Side-chain changes in a minibinder against a PLAT domain-containing protein

The target was a PLAT domain-containing protein.

Target sequence: MAIEWSTHVNTDFYGQDGDYKDNTEKVEFKSGREIEYLKNSLPKKKHTVNLWLKDTGTAKVDGKTEFQHFLDWYETTAKSGTVPCNLTDIITGSGTKQYKVKVTGWTGLRHKEVSLELTEA

Starting binder sequence: SDIEEEAEEGIDRILDKMDASPRERRQIKRMLMIFFRLMKEDREEDGVPLEELRRIGDERIERMNVKGFKKNKRRYAEEFMALVEELLQ

This is the structural model for those sequences.
């Protein structure tokens, strides 16, 4: 049974290699019409992304920062990455897929840059 | 909306100078808009000094790994941080 992402944590994921939400390439014909083709549409099961989470004492909801909400959700609801989570398809930017979310690290103080491995379930 | 719109316009002007593919442009714009929002929050909500914002911004930009941006990273970083400092005085 898949779980839902925390309502207190943003989902503005980004990847180092490019925008996961735009994996298309346009081709223009002599008539001026454009046709989009999905370039590099090879199936990928694991994706490395990053997420910025706020961790300042001045920005709390229900007594916790966004980063603290994420850690609580990750440990208690996501069972440290063992439970699949419903998220928007990170490749297409639309529709729903299930991912196991694994934290691989973070850095920063006021804003944590959290590194995540998303594995398609 | 007004200050973020000005930031977007400034970022678009920086992007217009890059030799970057449409995909690279979209990725760079997304990252710079995120960095701007983070620094705006630091400045307005927590009073972070501009000197510290510059240090933070330079560190984040140094980690950017998008080909079109890396071709002239120092120039684009300076232009971006100048924009940030102008808007977030």
């Amino acid at each position: 049974m898949a779980i839902e992402w925390s309502t207190h944590v943003n989902t503005d994921f980004y990847g180092q290699d490019g925008d996961y939400k735009d994996n298309t390439e346009k081709v223009e014909f002599k008539s001026g019409r454009e046709i989009e083709y999905l370039k590099n549409s090879l199936p990928k099961k694991k994706h490395t992304v990053n997420l910025w989470l706020k961790d300042t004492g001045t920005a709390k909801v229900d007594g916790k920062t966004e980063f603290q909400h994420f850690l609580d959700w990750y440990e208690t609801t996501a069972k440290s990455g063992t439970v699949p989570c419903n998220l928007t398809d990170i490749i297409t930017g639309s529709g729903t897929k299930q991912y196991k979310v694994k934290v691989t690290g973070w850095t920063g103080l006021r804003h944590k840059e959290v590194s995540l491995e998303l594995t398609e379930a | 909306s007004d200050i973020e719109e000005e930031a977007e316009e400034g970022i678009d002007r920086i992007l217009d100078k890059m030799d970057a593919s449409p995909r690279e442009r979209r990725q760079i714009k997304r990252m710079l808009m995120i960095f701007f929002r983070l620094m705006k929050e630091d400045r307005e909500e927590d009073g972070v000094p501009l000197e510290e914002l510059r240090r933070i911004g330079d560190e984040r930009i140094e980690r950017m790994n998008v080909k079109g941006f890396k071709k002239n990273k120092r120039r684009y970083a300076e232009e971006f941080m100048a924009l940030v400092e102008e808007l977030l005085q």

All structures and outcomes described here were predicted by computation, and none was measured in an experiment.

The first candidate carried I34F and L38I in helix 2 of the binder. In the starting design, which served as the running best, I34 lay against target Y14 and W52, and L38 against target W52 and H111. The candidate was predicted to be a much weaker hit and was discarded. It could not be placed reliably on the target. A bulky ring at 34 or a β-branched side chain at 38 may have fitted poorly against these aromatic residues.

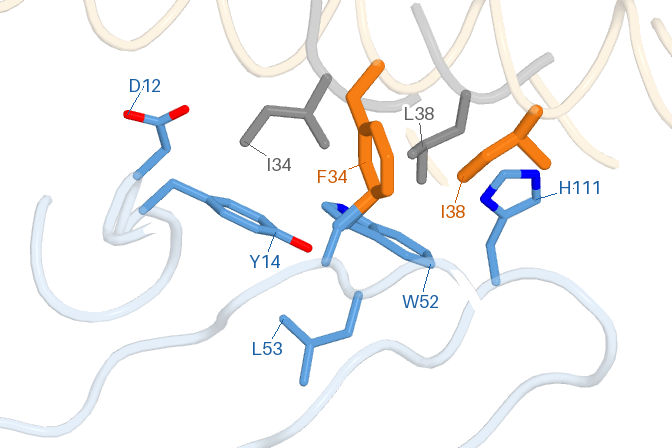
Binder changes I34F and L38I near target Y14, W52 and H111, with old side chains in gray, new ones in orange and target residues in blue. The close-ups each come from a single predicted structure, whose polar contacts are dashed; the description keeps to bonds found in a majority of the models.

Candidate 2 combined R23E and D42N in helix 2. R23 had hydrogen-bonded to the backbone of target D22, while D42 had formed a salt bridge with target R110 and a hydrogen bond with target H111. Carrying these changes, the binder was expected to attach far less firmly, and neither was kept. Its position was uncertain, but asparagine lacks the charge needed to pair with target R110, which may have contributed.

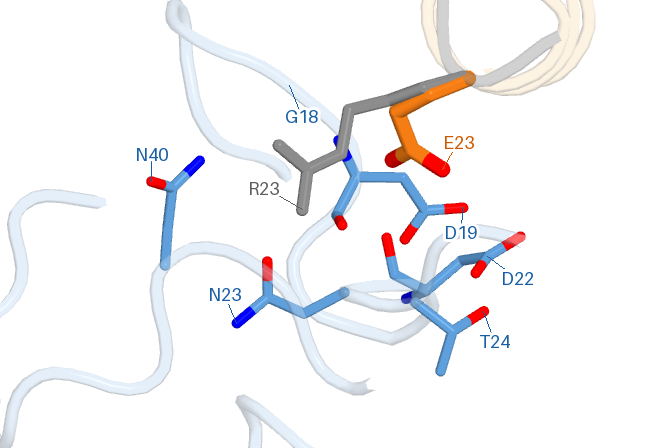
R23E near target G18, D19 and D22, with the variant laid onto the earlier design's pose.

Candidate 3 introduced F35V, D42E and E45R in helix 2 and N65H in a loop. F35 had rested on target W52, D42 and E45 had paired with target R110 and K54 respectively, and N65 had grazed target Q16. In predicted binding, the advantage went to the running best. No dependable complex emerged, although an arginine at 45 could plausibly have repelled target K54.

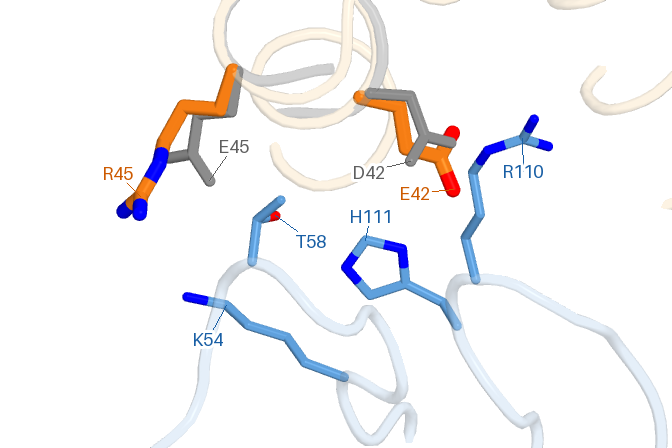
D42E and E45R beside target K54, T58, R110 and H111.

Candidate 4 joined R37H to D42N, altering the helix 2 residues that formed salt bridges with target D12 and R110, respectively. Binding was expected to decrease sharply relative to the running best, which was retained. The new contacts could not be established. Both replacements are largely uncharged, so lost charge pairing was a likely cause, though neither change was tested alone.

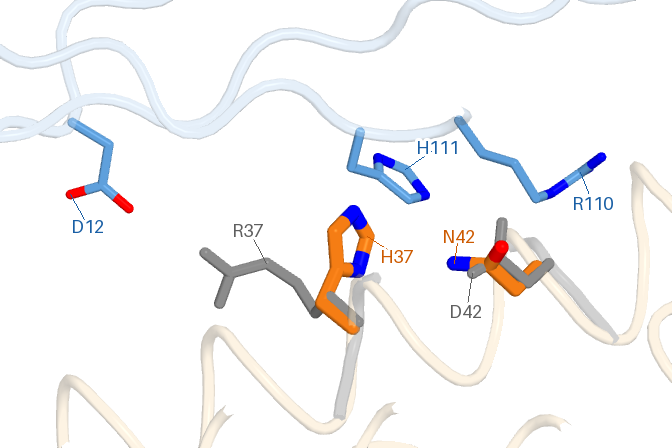
D42N and R37H with target D12, R110 and H111, the variant superimposed on the earlier design's pose.

Candidate 5 carried I34V and V48Y. I34 had contacted target Y14 and W52, and V48, in the loop after helix 2, had leaned on target R110. This variant was predicted to bind much worse and was set aside. No trustworthy binding mode was found. Valine may have been too short to fill the space by the aromatic rings, or tyrosine too large for the loop site.

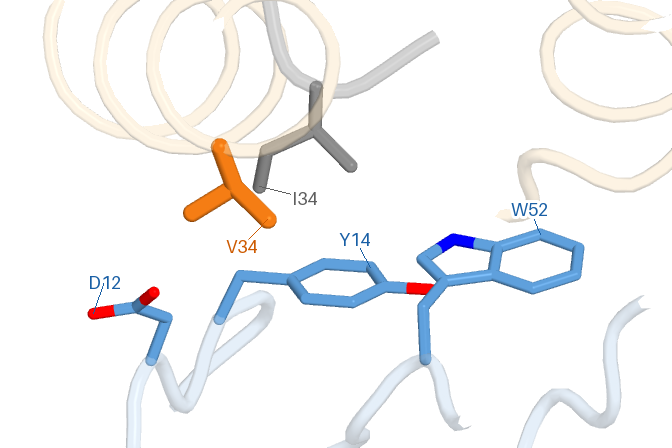
I34V beside target D12, Y14 and W52.

In candidate 6, E41V and D46S replaced acidic residues of helix 2. E41 had paired with target K54, and D46 had paired with target R110 while hydrogen-bonding to target T58. The resulting binder was computed to be a far weaker hit and was not carried forward. Its placement was unresolved, but removing negative charge opposite a lysine and an arginine offered a reasonable explanation.

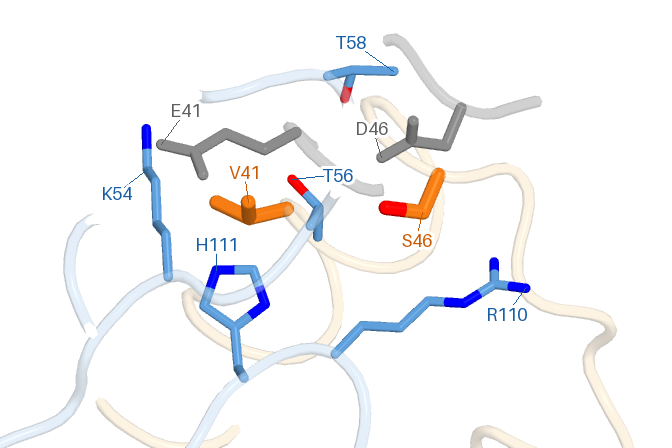
D46S and E41V near target K54, T58 and R110.

Candidate 7 placed leucines along helix 2 through R26L, I34L and R37L. R26 had only brushed target D19, I34 had sat against target Y14 and W52, and R37 had formed a salt bridge with target D12. The binder was predicted to attach much less firmly, leaving the running best unchanged. Without a reliable structure, lost attraction to the target's aspartates and altered shape at 34 both remained possible causes.

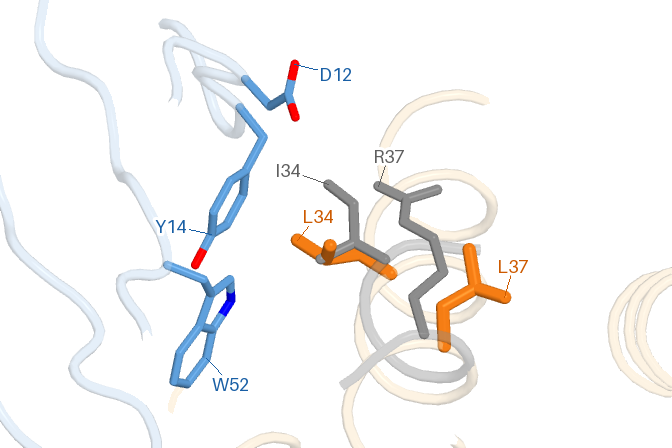
I34L and R37L with target D12, Y14 and W52.

Candidate 8 comprised R23S, I34F, E45D and D46E. On the target, R23 had contacted the D22 backbone, I34 had met Y14 and W52, E45 had paired with K54, and D46 had engaged T58 and R110. The binding prediction strongly favored the running best, and the variant had no well-defined placement. The changes at 45 and 46 preserved charge, so altered reach, the ring at 34 or the loss of R23 may have been responsible.

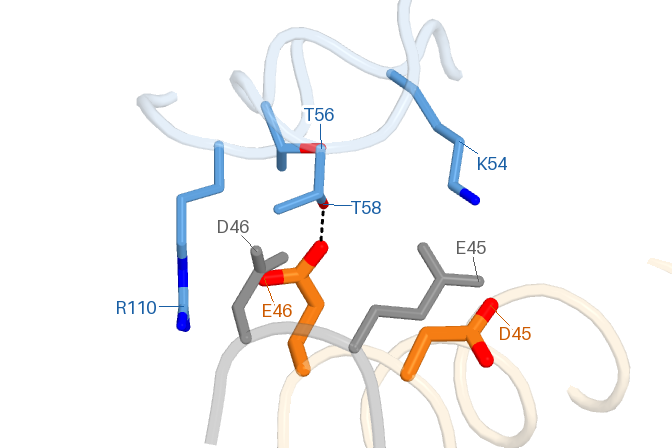
D46E and E45D near target K54, T56, T58 and R110.

Candidate 9 made the loop changes V48L and N65D. V48 had lain against target R110, and N65 had made only glancing contact with target Q16. Binding was expected to increase, and this candidate became the running best. L48 still rested on target R110, whereas D65 had no persistent partner. The longer leucine may have covered the aliphatic part of the arginine better, but the contacts did not clearly explain the gain or assign it to either change.

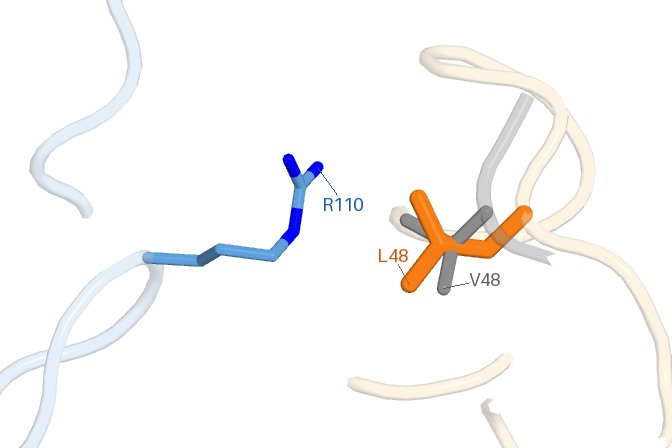
V48L beside target R110.

Candidate 10 added R23W, M31H and L38F to helix 2. In the new running best, R23 formed a salt bridge with target D17, M31 touched target Y14, and L38 lay on target W52 and H111. This variant was predicted to bind worse and was rejected. W23 only skimmed target Q16, H31 stayed on target Y14, and F38 reached target L53 as well as W52 and H111. The binder shifted, with D42 gaining a salt bridge to target K54 and R30 losing its bridge to target D12. The larger ring at 38 may have pushed the helix away from its earlier seat.

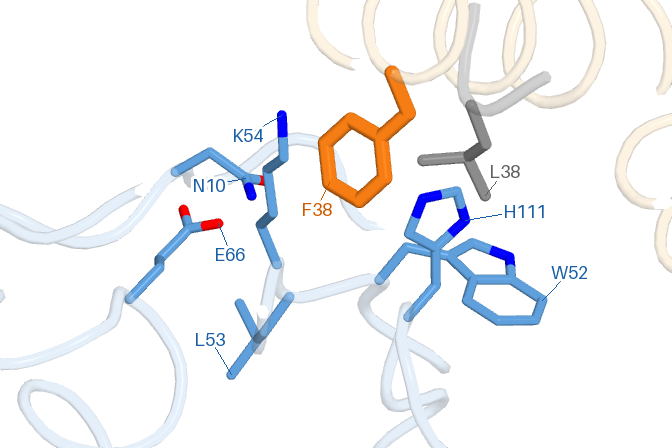
L38F among target W52, L53, K54 and H111.

Candidate 11 carried R23K and F35Q in helix 2, R60N in helix 3 and K71R in helix 4. R23 had paired with target D17, F35 and R60 had both touched target W52, and K71 had made no lasting contact. This binder was a stronger predicted hit and became the running best, with all four changes kept. Q35 and N60 remained against target W52, and N60 added a hydrogen bond to target H111. K23 merely grazed target G18 and D19, and R71 had no stable partner.

Elsewhere, binder Q27 gained a hydrogen bond to the target G15 backbone, L38 met target K54 and M64 met target W52, while D46 ceased to pack against target R110. The compact amide at 60 may have allowed a closer fit around target W52 and H111, although its contribution was not isolated.

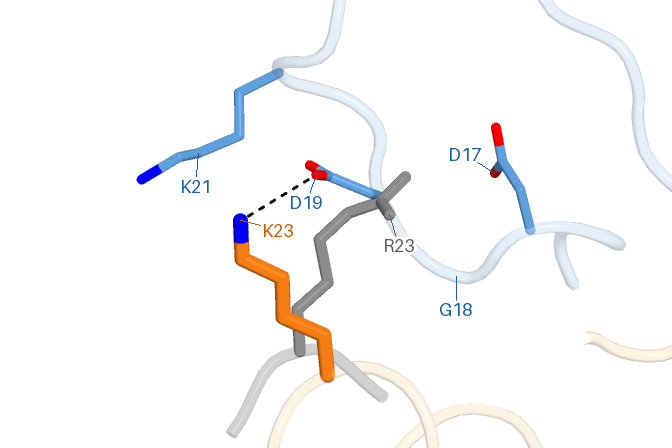
R23K near target D17, G18 and D19.

Candidate 12 introduced K23L, R30K and E41K in helix 2. K23 had been at the fringe of target G18 and D19, and E41 had paired with target K54. R30 had formed a salt bridge with target D12, hydrogen-bonded to the target F13 backbone and rested on target Y14. The binder was expected to attach less firmly, and the changes were dropped. L23 had no consistent contact, K30 kept only the backbone hydrogen bond, and K41 scarcely reached target K54. That target lysine paired instead with binder D42 and D46 and lost its contact with L38. Lysine probably could not reproduce the reach of arginine's broad guanidinium group at 30, and the charge reversal at 41 may have added to the cost.

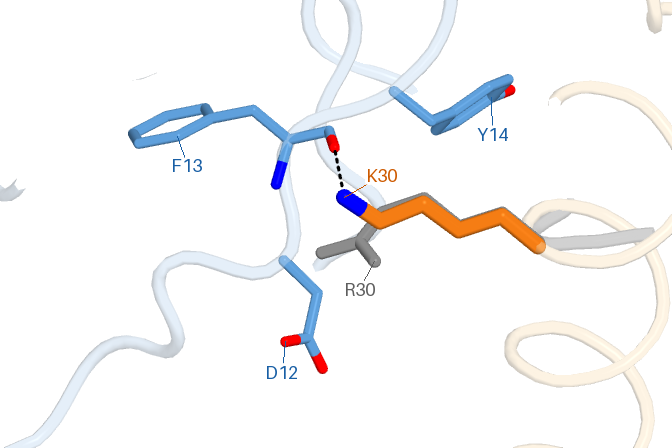
R30K with target D12, F13 and Y14.

Candidate 13 combined K23S, R30F and N60Q. K23 had brushed target G18 and D19, R30 had engaged target D12, F13 and Y14, and N60 had contacted target W52 and H111. In computed binding, the running best held a large advantage and stayed in place. S23 lightly touched target G18, and Q60 preserved the contact with target W52 and the hydrogen bond to H111. F30 lay against target D12 and Y14 without the salt bridge or backbone hydrogen bond, and L38 lost target K54. The missing polar interactions at 30 were the likeliest cause.

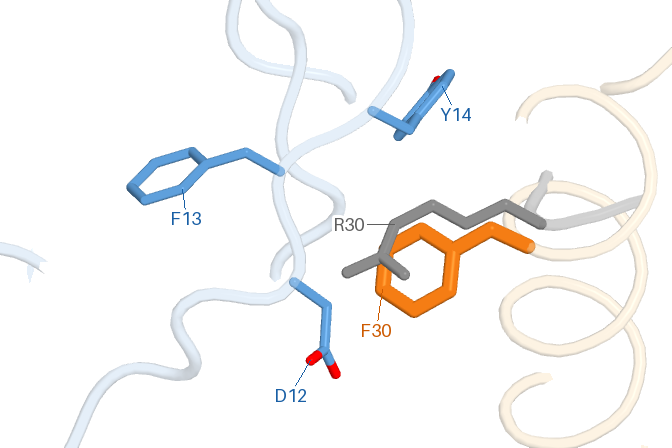
R30F beside target D12, F13 and Y14.

Candidate 14 carried Q27K and I34M in helix 2 and V66K in a loop. Q27 had hydrogen-bonded to the target G15 backbone, I34 had contacted target D12, Y14 and W52, and V66 had touched target Y14. Binding was expected to fall steeply, so the candidate was discarded. K27 only grazed target Q16, M34 retained target D12 alone, and K66 made no sustained contact. The loss of nonpolar packing on target Y14 and W52 probably accounted for much of the decline.

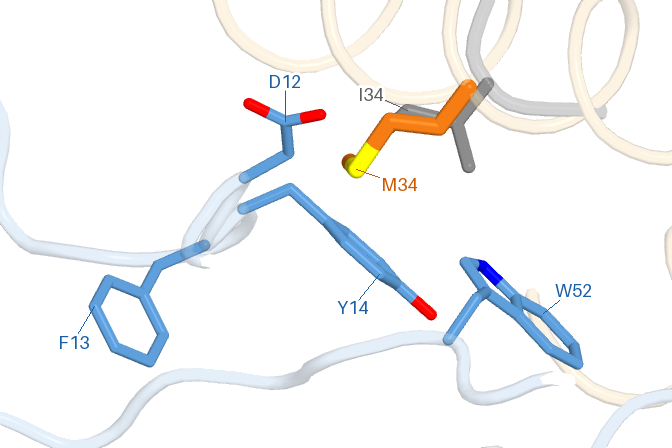
I34M with target D12, F13, Y14 and W52.

Candidate 15 paired K23R with Q27M. K23 had made marginal contact with target G18 and D19, and Q27 had lain against target G15 and hydrogen-bonded to its backbone. This variant was predicted to bind about as well as the running best, which it did not replace. R23 brushed target D19, and M27 settled on target Q16. Binder E41 and R63 gained packing against target K54 and W52 respectively, while V66 left target Y14. The hydrogen bond from 27 thus appeared to be dispensable, or else was offset by the new packing.

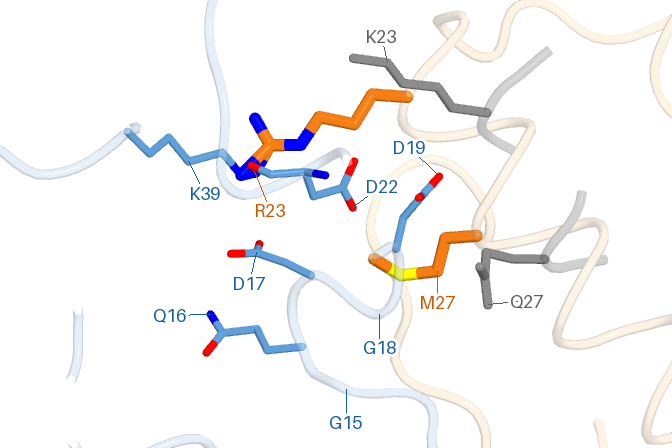
K23R and Q27M near target G15, Q16, G18 and D19.

Candidate 16 comprised R37W, L38S, E41M and L48I. R37 and E41 had formed salt bridges with target D12 and K54 respectively, L38 had contacted target W52, K54 and H111, and L48 had only lightly touched target R110. The binder was modelled as a far weaker hit and was not kept. No credible arrangement on the target was obtained. Removing charge pairs together with a central nonpolar side chain plausibly left too little to hold helix 2 in position.

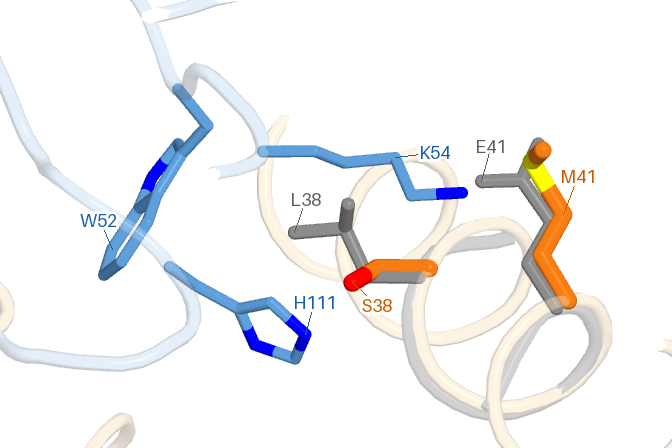
L38S and E41M with target W52, K54 and H111, the variant overlaid on the earlier design's pose.

Candidate 17 introduced M31E and E41D in helix 2 and E62S in helix 3. M31 had rested on target Y14, E41 had paired with target K54, and E62 had lacked a regular partner. With these changes, the binder was predicted to attach more firmly, and it became the running best. E31 stayed against target Y14, D41 both paired with and packed against target K54, and S62 remained without a steady contact. Binder R63 gained a salt bridge to target E113, whereas Q27 lost its hydrogen bond to target G15, and M64 and V66 left target W52 and Y14. A closer fit of the shorter acid at 41, or the new salt bridge, may have outweighed these losses, but no single change could be credited.

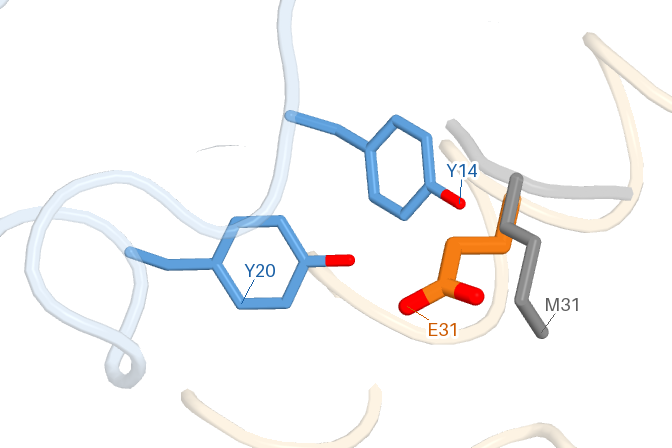
M31E beside target Y14 and Y20.

Candidate 17 was the best design overall and was predicted to bind far better than the start, with a confidently modelled interface. It had accumulated M31E, F35Q, E41D, V48L, R60N, E62S, N65D and K71R, along with R23K.

Final binder sequence: SDIEEEAEEGIDRILDKMDASPKERRQIKRELMIQFRLMKDDREEDGLPLEELRRIGDENISRMDVKGFKRNKRRYAEEFMALVEELLQ

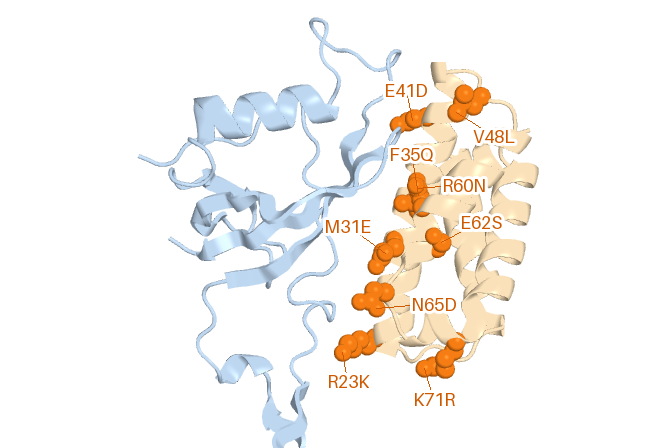
The whole final complex, with the target in pale blue, the binder in pale orange and side chains that differ from the start as orange spheres.

Taken together, the predictions favored a binder helix with an aliphatic center flanked by charges complementary to the target. At the center, I34 covered target Y14 and W52, and L38 covered target W52 and H111. On one side, arginines at 30 and 37 paired with target D12. On the other, acids at 41 and 45 met target K54, and aspartates at 42 and 46 met target R110, with L48 alongside. E31 and Q35 showed that polar side chains could border the target's aromatic rings. Helix 3 added support through a small amide at 60, facing target W52 and H111, and an arginine at 63, facing target E113. Binder positions 23 and 27 appeared more tolerant.

Because changes were always made in groups, each positional preference remained an inference. With that limit, the predictions favored keeping isoleucine at 34 and leucine at 38, and avoiding replacement of R30 even by lysine, loss of the positive charge at 37, or neutral or basic residues at 41, 42, 45 and 46.